# Mutating a nanobody against a DNA-packaging protein

The starting design is a 114-residue nanobody directed at a DNA-packaging protein from Lachnospiraceae, possibly a single domain of it. All structures and changes in binding described here are computed, not measured.

Target sequence: MDGRIIERLKKRVGTRNDEEINELAMSCVRELENTGVYGDPATDALYYQAMVLYCKANFGYDENTERFQTAFEKLRDSMALSGDYAKEKKNGNGGTDLGENL

Starting nanobody: QVQLQESGGGLVQAGGSLRLSCAASGSSFSSAVFGWYRQAPGKQREFVAISYGDKTLYAGSVKGRFTISRDNAKNTVYLQMNSLEPEDTAVYYCNVIEPDGEYWGQGTQVTVSA

Predicted complex (target, then binder):
Amino acid sequence: MDGRIIERLKKRVGTRNDEEINELAMSCVRELENTGVYGDPATDALYYQAMVLYCKANFGYDENTERFQTAFEKLRDSMALSGDYAKEKKNGNGGTDLGENL
Amino acid sequence: QVQLQESGGGLVQAGGSLRLSCAASGSSFSSAVFGWYRQAPGKQREFVAISYGDKTLYAGSVKGRFTISRDNAKNTVYLQMNSLEPEDTAVYYCNVIEPDGEYWGQGTQVTVSA
């Protein structure tokens, strides 16, 4: 994870623990990708905000963890349903264009 | 402490337009995530639109027809709904995510007749 993102996350979460925040950020990326949400926290503020909610929900010292988890899940699902966070295709269409060129 | 009040719902013919408003009080408005959700009878509440900073998101079914916007001076979020269809009939809810939690409005009914 980009060190500038880790420093921003640490400030938002209220910790100095680089290692734990980096692990949570990576876990957040995996959770988002499992629902079809792909993005970059350095360039997408909403993606970054989802990561903040995830880190707050899973950093074990916050008494409001369930509140943050609920907000994260709703935001994640909304991002997935928007279609704006889908994985970029490297091999687009394999067959349809061939039919037209024959 | 955040209170949301929706308005602007009503009855409209298919193809028509409505503008919903959501007045927010007690919010750190400029730093909050605002959203519109809707719930039709017998269905689950569904995502419609989200605004955060300069970022906006839309559900696929409303892209190109609906526009979320905000007026920071009035602490108000809008949903402009154009080319309305009967399938858009629902109670529309305003939602906000603040650093301290999530808040919902009471909802406003939108009914689109054929």
């Amino acid at each position: 994870m980009d060190g500038r993102i880790i420093e921003r996350l640490k400030k938002r979460v209220g910790t100095r623990n680089d290692e734990e925040i980096n692990e949570l950020a990576m876990s957040c990326v995996r959770e988002l990708e499992n629902t079809g949400v792909y993005g970059d926290p350095a360039t997408d503020a909403l993606y970054y905000q989802a990561m903040v909610l995830y880190c707050k929900a899973n950093f074990g010292y916050d008494e409001n963890t369930e509140r943050f988890q609920t907000a994260f899940e709703k935001l994640r699902d909304s991002m997935a349903l928007s279609g704006d966070y889908a994985k970029e295709k490297k091999n687009g269409n394999g067959g349809t264009d061939l039919g037209e060129n024959l | 402490q955040v209170q949301l009040q929706e308005s602007g719902g009503g009855l409209v013919q298919a193809g028509g337009s409505l503008r919903l408003s959501c007045a927010a009080s007690g919010s750190s408005f400029s730093s909050a995530v605002f959203g519109w959700y809707r719930q039709a009878p017998g269905k689950q509440r569904e995502f419609v639109a989200i605004s955060y900073g300069d970022k906006t998101l839309y559900a696929g079914s409303v892209k190109g027809r609906f526009t979320i916007s905000r007026d920071n001076a009035k602490n108000t979020v809008y949903l402009q709904m154009n080319s309305l269809e009967p399938e858009d009939t629902a109670v529309y809810y305003c939602n906000v995510i603040e650093p301290d939690g999530e808040y919902w409005g009471q909802g406003t009914q939108v009914t689109v007749s054929a």

Residues are numbered sequentially along each chain, not by an antibody scheme, and every mutation is in the nanobody.

The nanobody lies against a mostly helical surface. Its CDR2 residues Y52, K55 and L57 surround target L46, while framework F47 and K63 meet the stretch from target S78 to D84. Nanobody Y37, N95, E102 and W104 converge on target K74, and in CDR3, I97 and D100 reach target A71 and R67, respectively. This design serves as the first lead.

## Step 1: L57F

L57 in CDR2 packs against target L46, M79, S82, D84 and Y85. With phenylalanine in its place, predicted affinity falls sharply relative to the current lead. No reliable pose emerges, so new contacts cannot be assigned. A rigid aromatic ring is probably too bulky for this enclosed site, and leucine stays.

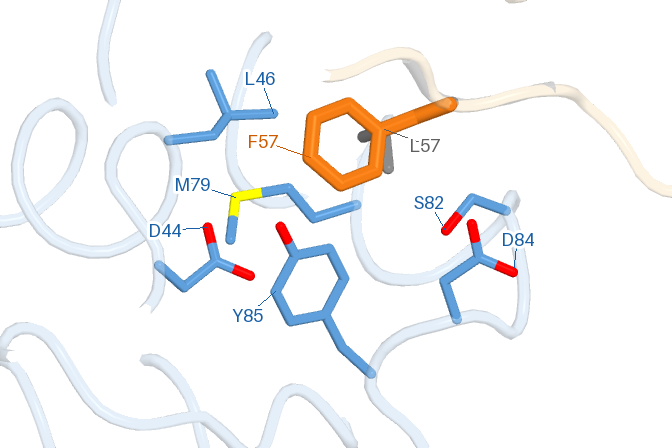
L57F overlaid on the earlier pose near target L46, M79 and Y85, with the old side chain gray, the new one orange and target residues blue. Throughout, dashed lines are the polar contacts of just the one model drawn; the description keeps to bonds found in a majority of the models.

## Step 2: V33I and D100P

V33 in CDR1 rests on target L46, and the backbone of D100 hydrogen-bonds to target R67. The double mutant is predicted to stick better than the current lead and replaces it.

I33 only grazes target Q49 and L75. P100 trades the hydrogen bond for packing against target N64, R67 and F68, and neighboring P99 now meets target L53 and F68. Proline may stiffen the loop while offering a nonpolar surface, although either mutation could contribute to the gain.

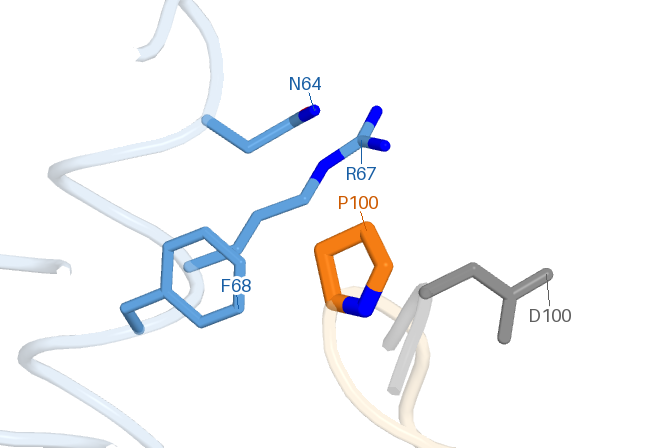
D100P beside target N64, R67 and F68.

## Step 3: E102R

E102 in CDR3 packs against target K74 and forms a salt bridge with it. Arginine here is predicted to make a much poorer binder than the current lead, with no dependable pose. Reversing the charge likely turns attraction to the lysine into repulsion. Glutamate is retained.

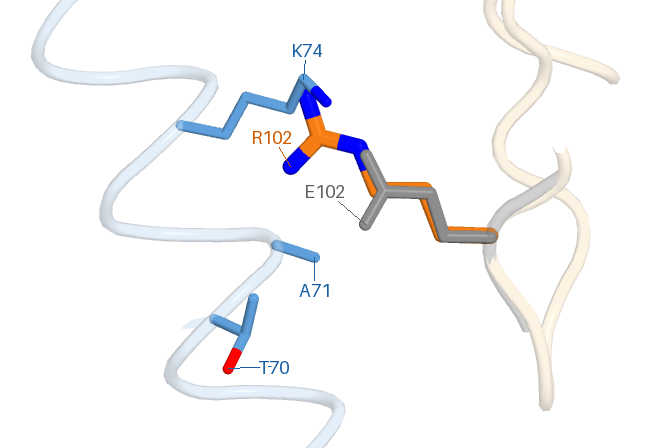
E102R superimposed on the earlier pose, near target T70, A71 and K74.

## Step 4: F34V, G53L and P99G

Neither F34 in CDR1 nor G53 in CDR2 contacts the target steadily, whereas P99 lies against target L53 and F68. The mutant complex is likely tighter than that of the current lead, and all three mutations are carried forward.

V34 remains out of contact, the nanobody's new L53 brushes target A45, and G99 barely reaches target F68. I97 settles back against target A71. These contacts do not readily explain the gain, which may come from a change in loop shape.

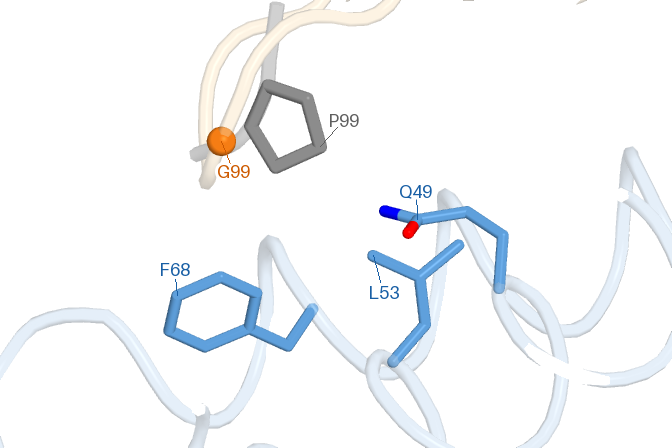
P99G with target Q49, L53 and F68.

## Step 5: L57V, Y58W and P100R

L57 fills the site between target L46, M79 and Y85, Y58 in CDR2 skims target L81 and S82, and P100 lies on target N64, R67 and F68. Computed affinity drops far below that of the current lead, and the mutations are discarded. No pose is trustworthy. Valine may underfill the leucine's site, and arginine may repel target R67, but the effects cannot be separated.

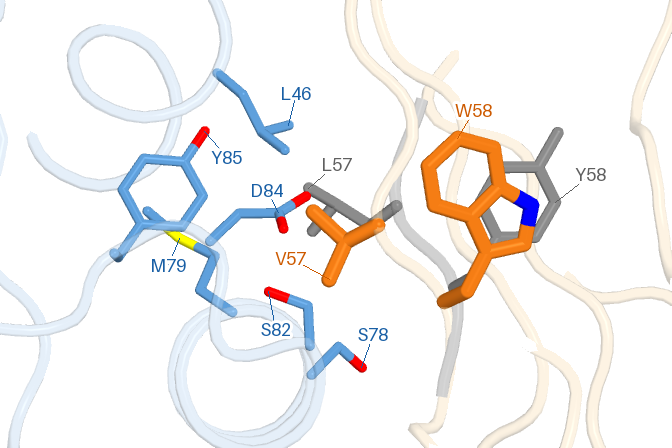
L57V and Y58W laid onto the earlier pose, with target L46, M79, S82 and Y85.

## Step 6: Y52V and D54M

Y52 packs against target A45, L46 and Q49 and hydrogen-bonds to Q49. Nearby D54 just touches target A45. This variant is expected to stick far less well than the current lead and is dropped.

V52 reaches only target L46, M54 makes no steady contact, and K55 stops packing on target D44. Losing tyrosine's broad ring and hydrogen bond is the likeliest cause, though D54M may share responsibility.

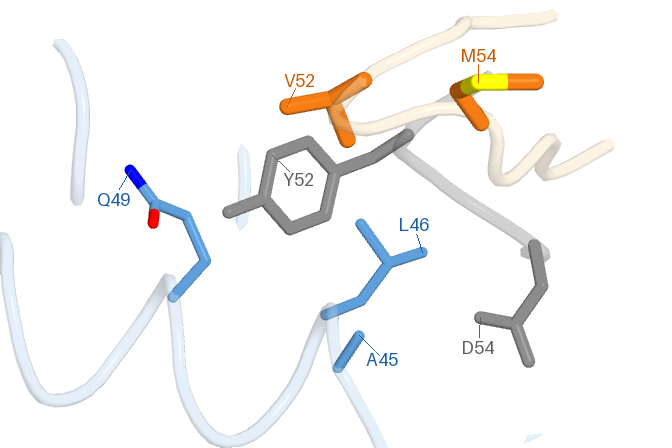
Y52V and D54M near target A45, L46 and Q49.

## Step 7: I97R and P100H

I97 sits on target A71, and P100 on target N64, R67 and F68. The pair is predicted to leave the nanobody a much weaker binder, so the current lead stands. The variant has no well-defined pose. Both mutations replace nonpolar side chains with polar ones, and arginine probably suits a surface flanked by target R67 and K74 poorly.

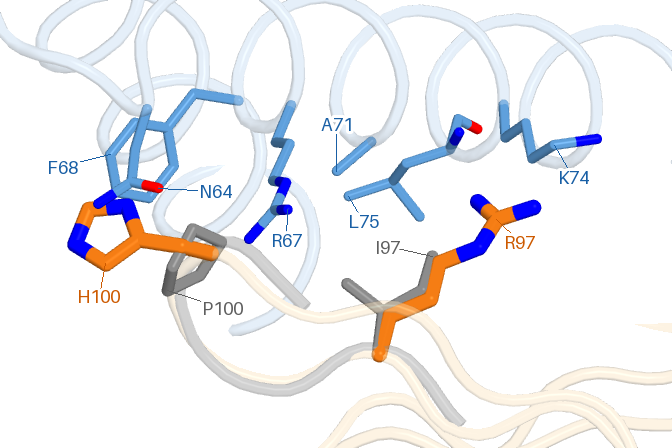
I97R and P100H overlaid on the earlier pose, with target R67, F68, A71 and K74.

## Step 8: I50M and P100V

I50 in CDR2 lightly touches target S78, while P100 covers target N64, R67 and F68. The resulting complex is likely looser than with the current lead, and neither mutation is kept.

M50 packs on target L75 and S78. V100 holds target N64 and F68 but no longer packs on R67. The methionine's added contact evidently does not secure a gain, perhaps because the loop loses proline's constraint.

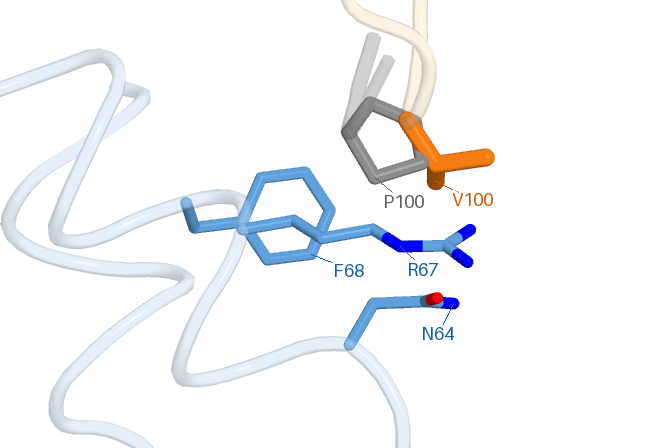
P100V next to target N64, R67 and F68.

## Step 9: P100S

The proline packed against target N64, R67 and F68 now changes alone, to serine. Predicted affinity decreases relative to the current lead, which keeps P100.

S100 barely touches those residues. Elsewhere, I33, I97 and W104 gain packing on target L46, L53 and K74, respectively, while K55 leaves target L46. This single mutation supports a role for proline itself, probably through both its nonpolar ring and its rigid backbone.

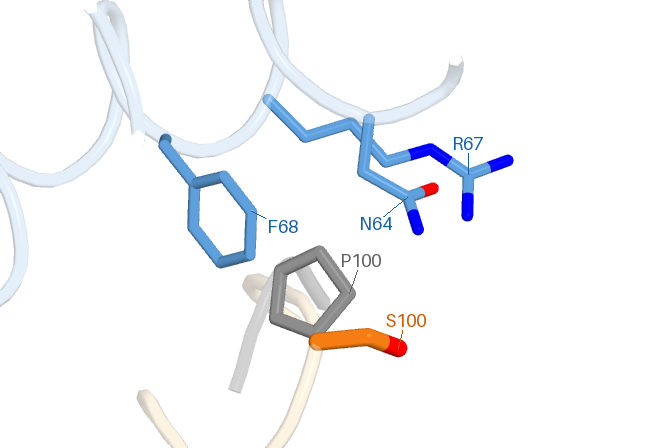
P100S with target N64, R67 and F68.

## Step 10: I97Y

I97 in CDR3 packs against target A71. The nanobody bearing tyrosine is predicted to stick better than the current lead and takes its place.

Y97 spans target A71 and L53. N95 recovers its hydrogen bond to target K74, and W104 packs on that lysine again. Alanine's small side chain plausibly leaves room for the ring, which may seat CDR3 in a way that helps these neighbors.

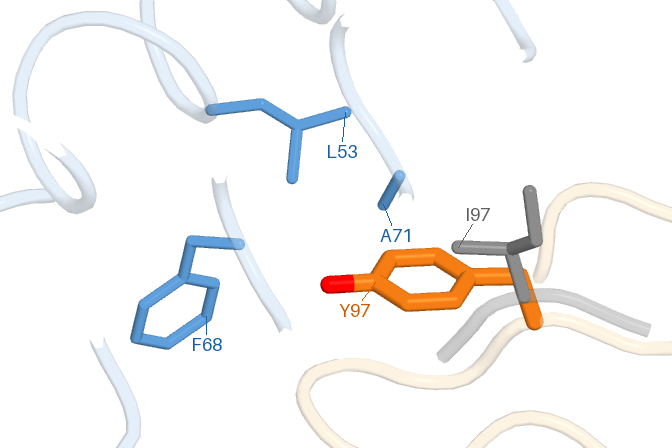
I97Y among target L53, F68 and A71.

## Step 11: L53W, N95Q and Y97F

Nanobody L53 grazes target A45, N95 hydrogen-bonds to target K74, and Y97 covers target L53 and A71. Against the current lead, the three mutations are predicted to give a far poorer binder and are set aside.

W53 packs on target A45, but Q95 scarcely touches target K74. F97 lies on target A71 and K74, away from L53, while Y37 and W104 lose their packing on the lysine. Disruption around K74 probably drives the loss, without implicating any one mutation.

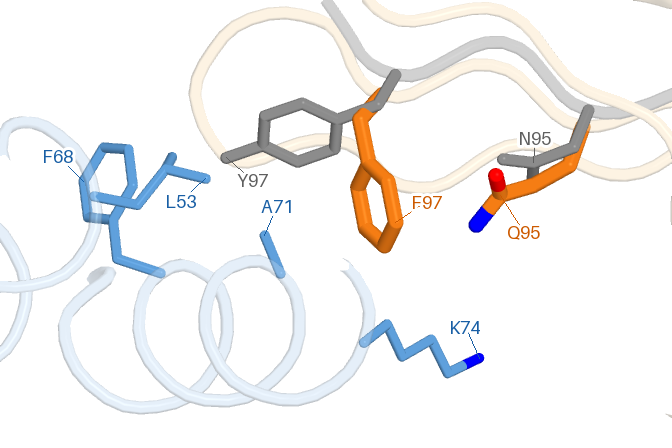
Y97F and N95Q near target L53, F68, A71 and K74.

## Step 12: K55R

K55 in CDR2 packs on target D44 and L46 and forms a salt bridge with D44. With arginine, the complex is likely about as tight as with the current lead, so lysine stays.

R55 keeps the bridge and the L46 contact, adds a salt bridge to target D84 and hydrogen-bonds to target Y85. I50 also meets target L46. Either positive side chain seems adequate, and the extra polar contacts may only repay the cost of shedding water.

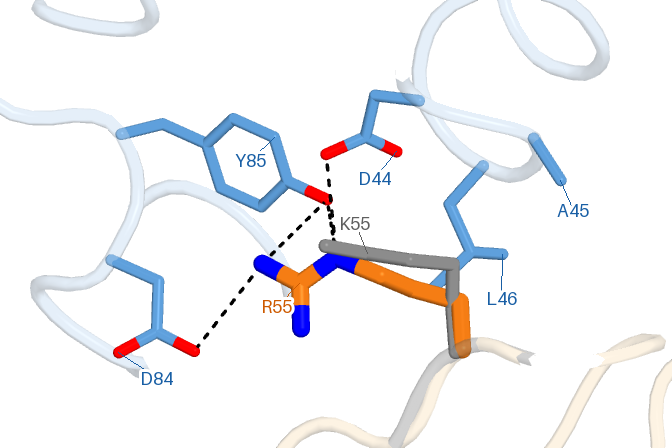
K55R with target D44, L46, D84 and Y85.

## Step 13: K55E

The same lysine, paired with target D44 and resting on target L46, becomes glutamate. Modelled affinity falls steeply from that of the current lead, and the mutation is rejected.

E55 packs on target A45 and L46 but forms no salt bridge. Surrounding contacts rearrange, with Y52 leaving target A45 and L57 leaving target D84, despite some new packing elsewhere. Read alongside K55R, this suggests that the acidic patch of target D44 and D84 calls for a positive partner.

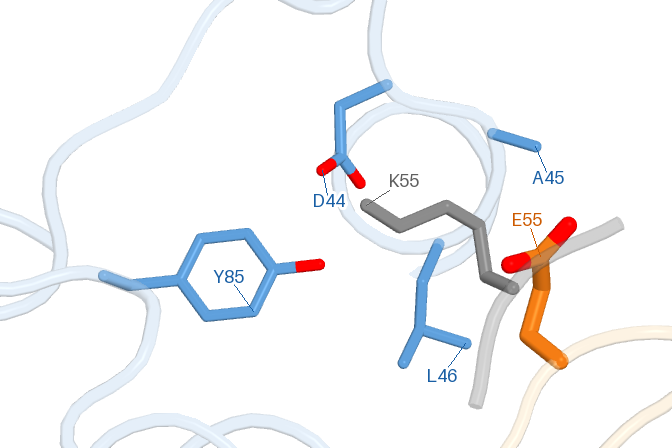
K55E beside target D44, A45, L46 and Y85.

## Step 14: Y58L, Y97K and P100I

Y58 skims target L81 and S82, Y97 lies across target L53 and A71, and P100 meets target N64, R67 and F68. This variant is predicted to stick much worse than the current lead and is not kept.

The pose shifts. L58 remains peripheral, and I100 packs on target N64 and F68 with a backbone hydrogen bond to R67. K97 barely touches target K74, from which Y37, N95 and W104 lose their contacts. Repulsion between the lysines is a plausible contributor.

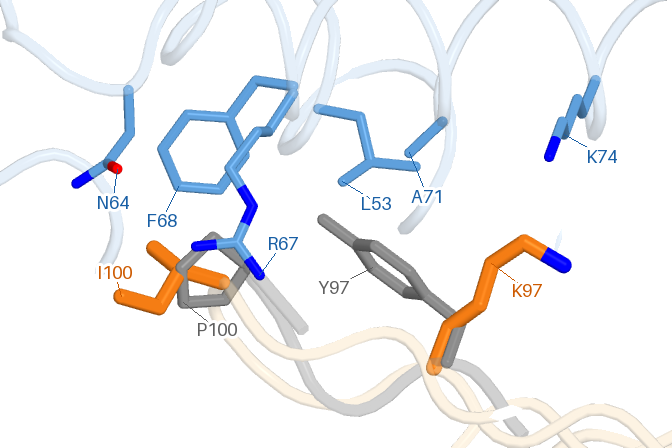
P100I and Y97K with target L53, N64, R67, F68, A71 and K74.

## Step 15: K55R, L57I and Y97L

K55 pairs with target D44, L57 nestles among target L46, M79 and Y85, and Y97 spans target L53 and A71. Predicted binding is essentially unchanged, and the current lead remains.

R55 again engages target D44, D84 and Y85. I57 preserves most of leucine's packing, exchanging target D84 for S78, and L97 contacts only target A71. I33 and I50 gain packing on target Q49 and L46, respectively. These conservative or nonpolar replacements appear tolerable together, though gains and losses may cancel.

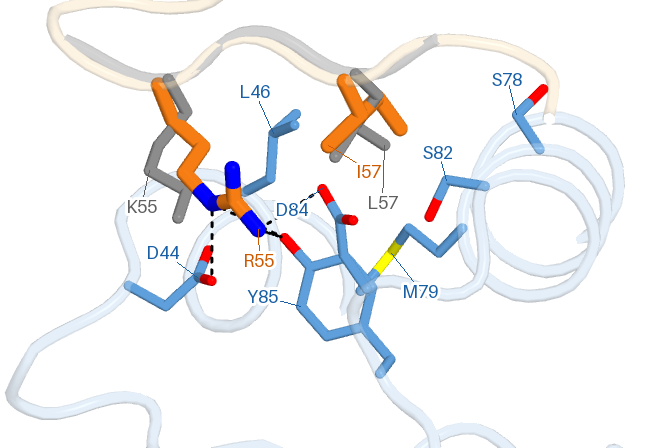
L57I and K55R near target D44, L46, M79, D84 and Y85.

## Step 16: S28N

S28 in CDR1 has no steady contact with the target. The complex with asparagine is likely no different in strength from that of the current lead, which retains serine. N28 also makes no lasting contact, as expected for a mild polar exchange away from the interface.

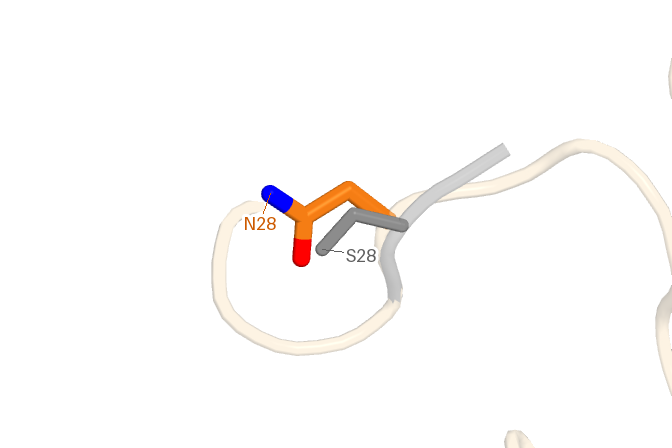
S28N, with no target residue close enough to be drawn.

## Step 17: I33V, K55R and Y97I

I33 grazes target Q49 and L75, K55 bridges to target D44, and Y97 rests on target L53 and A71. Computed affinity decreases greatly against the current lead, and the variant is dropped.

V33 makes only light contacts, R55 keeps the salt bridge and engages target Y85, and I97 reaches only target A71. Y37 and E102 gain contacts with target S78 and K74, respectively. Since K55R alone is roughly neutral, the two reversions are the likelier cause, but the contacts do not account for the size of the loss.

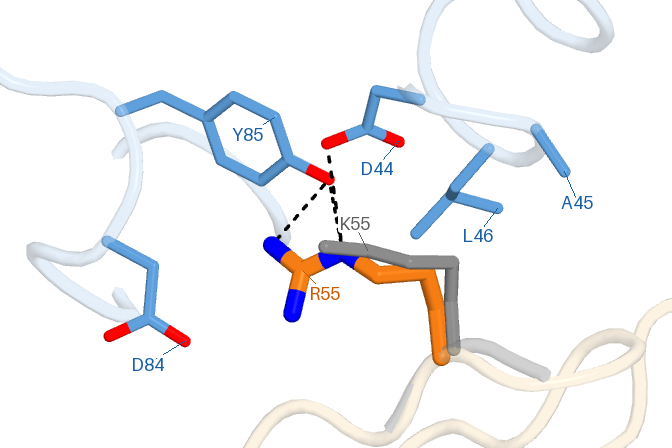
K55R with target D44, A45, L46, D84 and Y85.

## Step 18: Y52H and Y97W

Y52 covers target A45, L46 and Q49, hydrogen-bonding to Q49, while Y97 covers target L53 and A71. The double mutant is expected to stick far worse than the current lead, so both tyrosines stay.

H52 preserves the packing but loses the hydrogen bond. W97 lies on target T70 and A71 instead of L53 and A71, and N95 and W104 lose their hold on target K74. Aromatic character alone seems insufficient, though the damage could arise at either position.

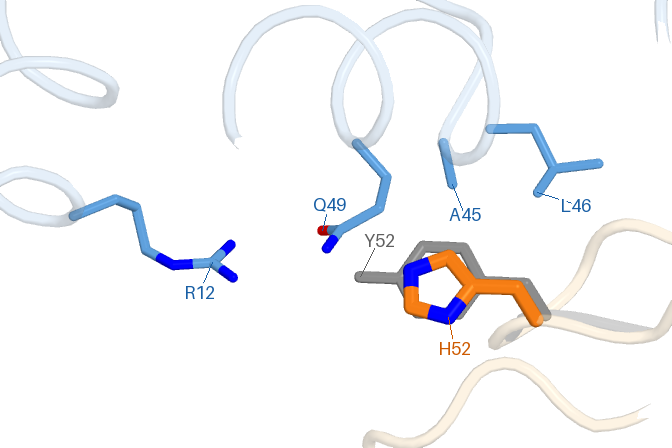
Y52H near target R12, A45, L46 and Q49.

## Step 19: Y58W, Y97R and E102F

Y58 lightly contacts target L81 and S82, Y97 packs on target L53 and A71, and E102 forms a salt bridge with target K74. The combination is predicted to make a much poorer binder than the current lead and is discarded. No credible pose results. Removing the lysine's acidic partner while adding a positive charge nearby is probably unfavorable, and the part played by Y58W is unresolved.

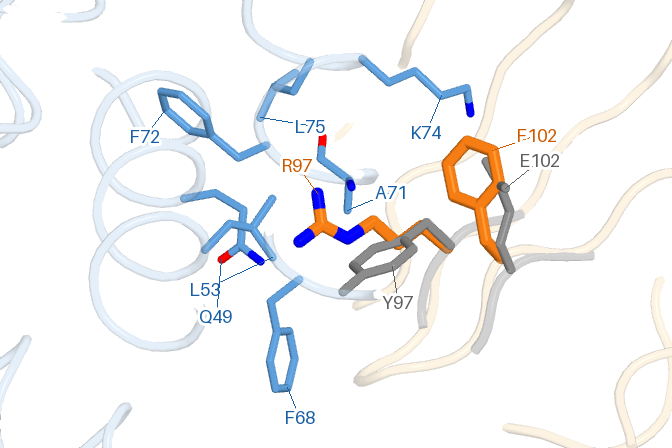
Y97R and E102F superimposed on the earlier pose, with target L53, F68, A71 and K74.

## The resulting design

The best design is the lead from step 10, carrying V33I, F34V, G53L, I97Y, P99G and D100P. It is predicted to bind far better than the starting nanobody, with a confidently modelled interface.

Final nanobody: QVQLQESGGGLVQAGGSLRLSCAASGSSFSSAIVGWYRQAPGKQREFVAISYLDKTLYAGSVKGRFTISRDNAKNTVYLQMNSLEPEDTAVYYCNVYEGPGEYWGQGTQVTVSA

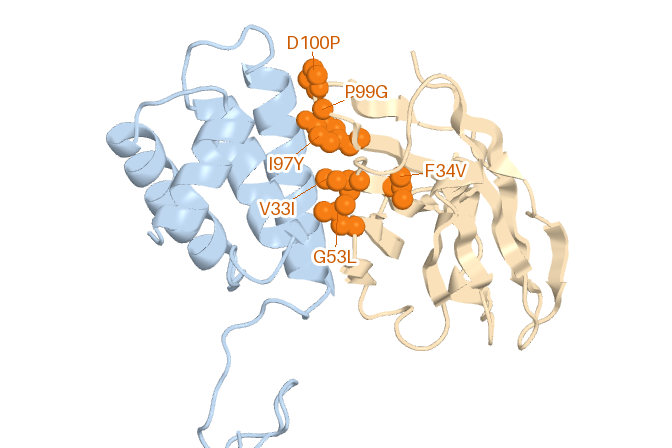
The whole final complex, with the target pale blue, the nanobody pale orange and side chains that differ from the start as orange spheres.

## What the target wants from a binder

Around target L46, the predictions favor tyrosine at nanobody position 52, packing and hydrogen-bonding to target Q49, and a positive residue at 55 facing target D44. Position 57 suits a medium aliphatic side chain, either leucine or, in one combination, isoleucine. Framework F47 and K63 extend this surface to target L81, S82 and D84, although neither was varied.

Along CDR3, the predictions favor tyrosine at 97 over target L53 and A71, and proline at 100 against target N64, R67 and F68. Target K74 appears best served by glutamate at 102, a hydrogen bond from N95 and packing from Y37 and W104.

The clearest changes to avoid are charge reversal at 55 or 102, phenylalanine at 57 and serine at 100. Positive residues at 97 and replacements of Y52 also accompany large predicted losses, though only in combination with other mutations. Throughout, the predictions favor matching charge and shape over simply adding contacts.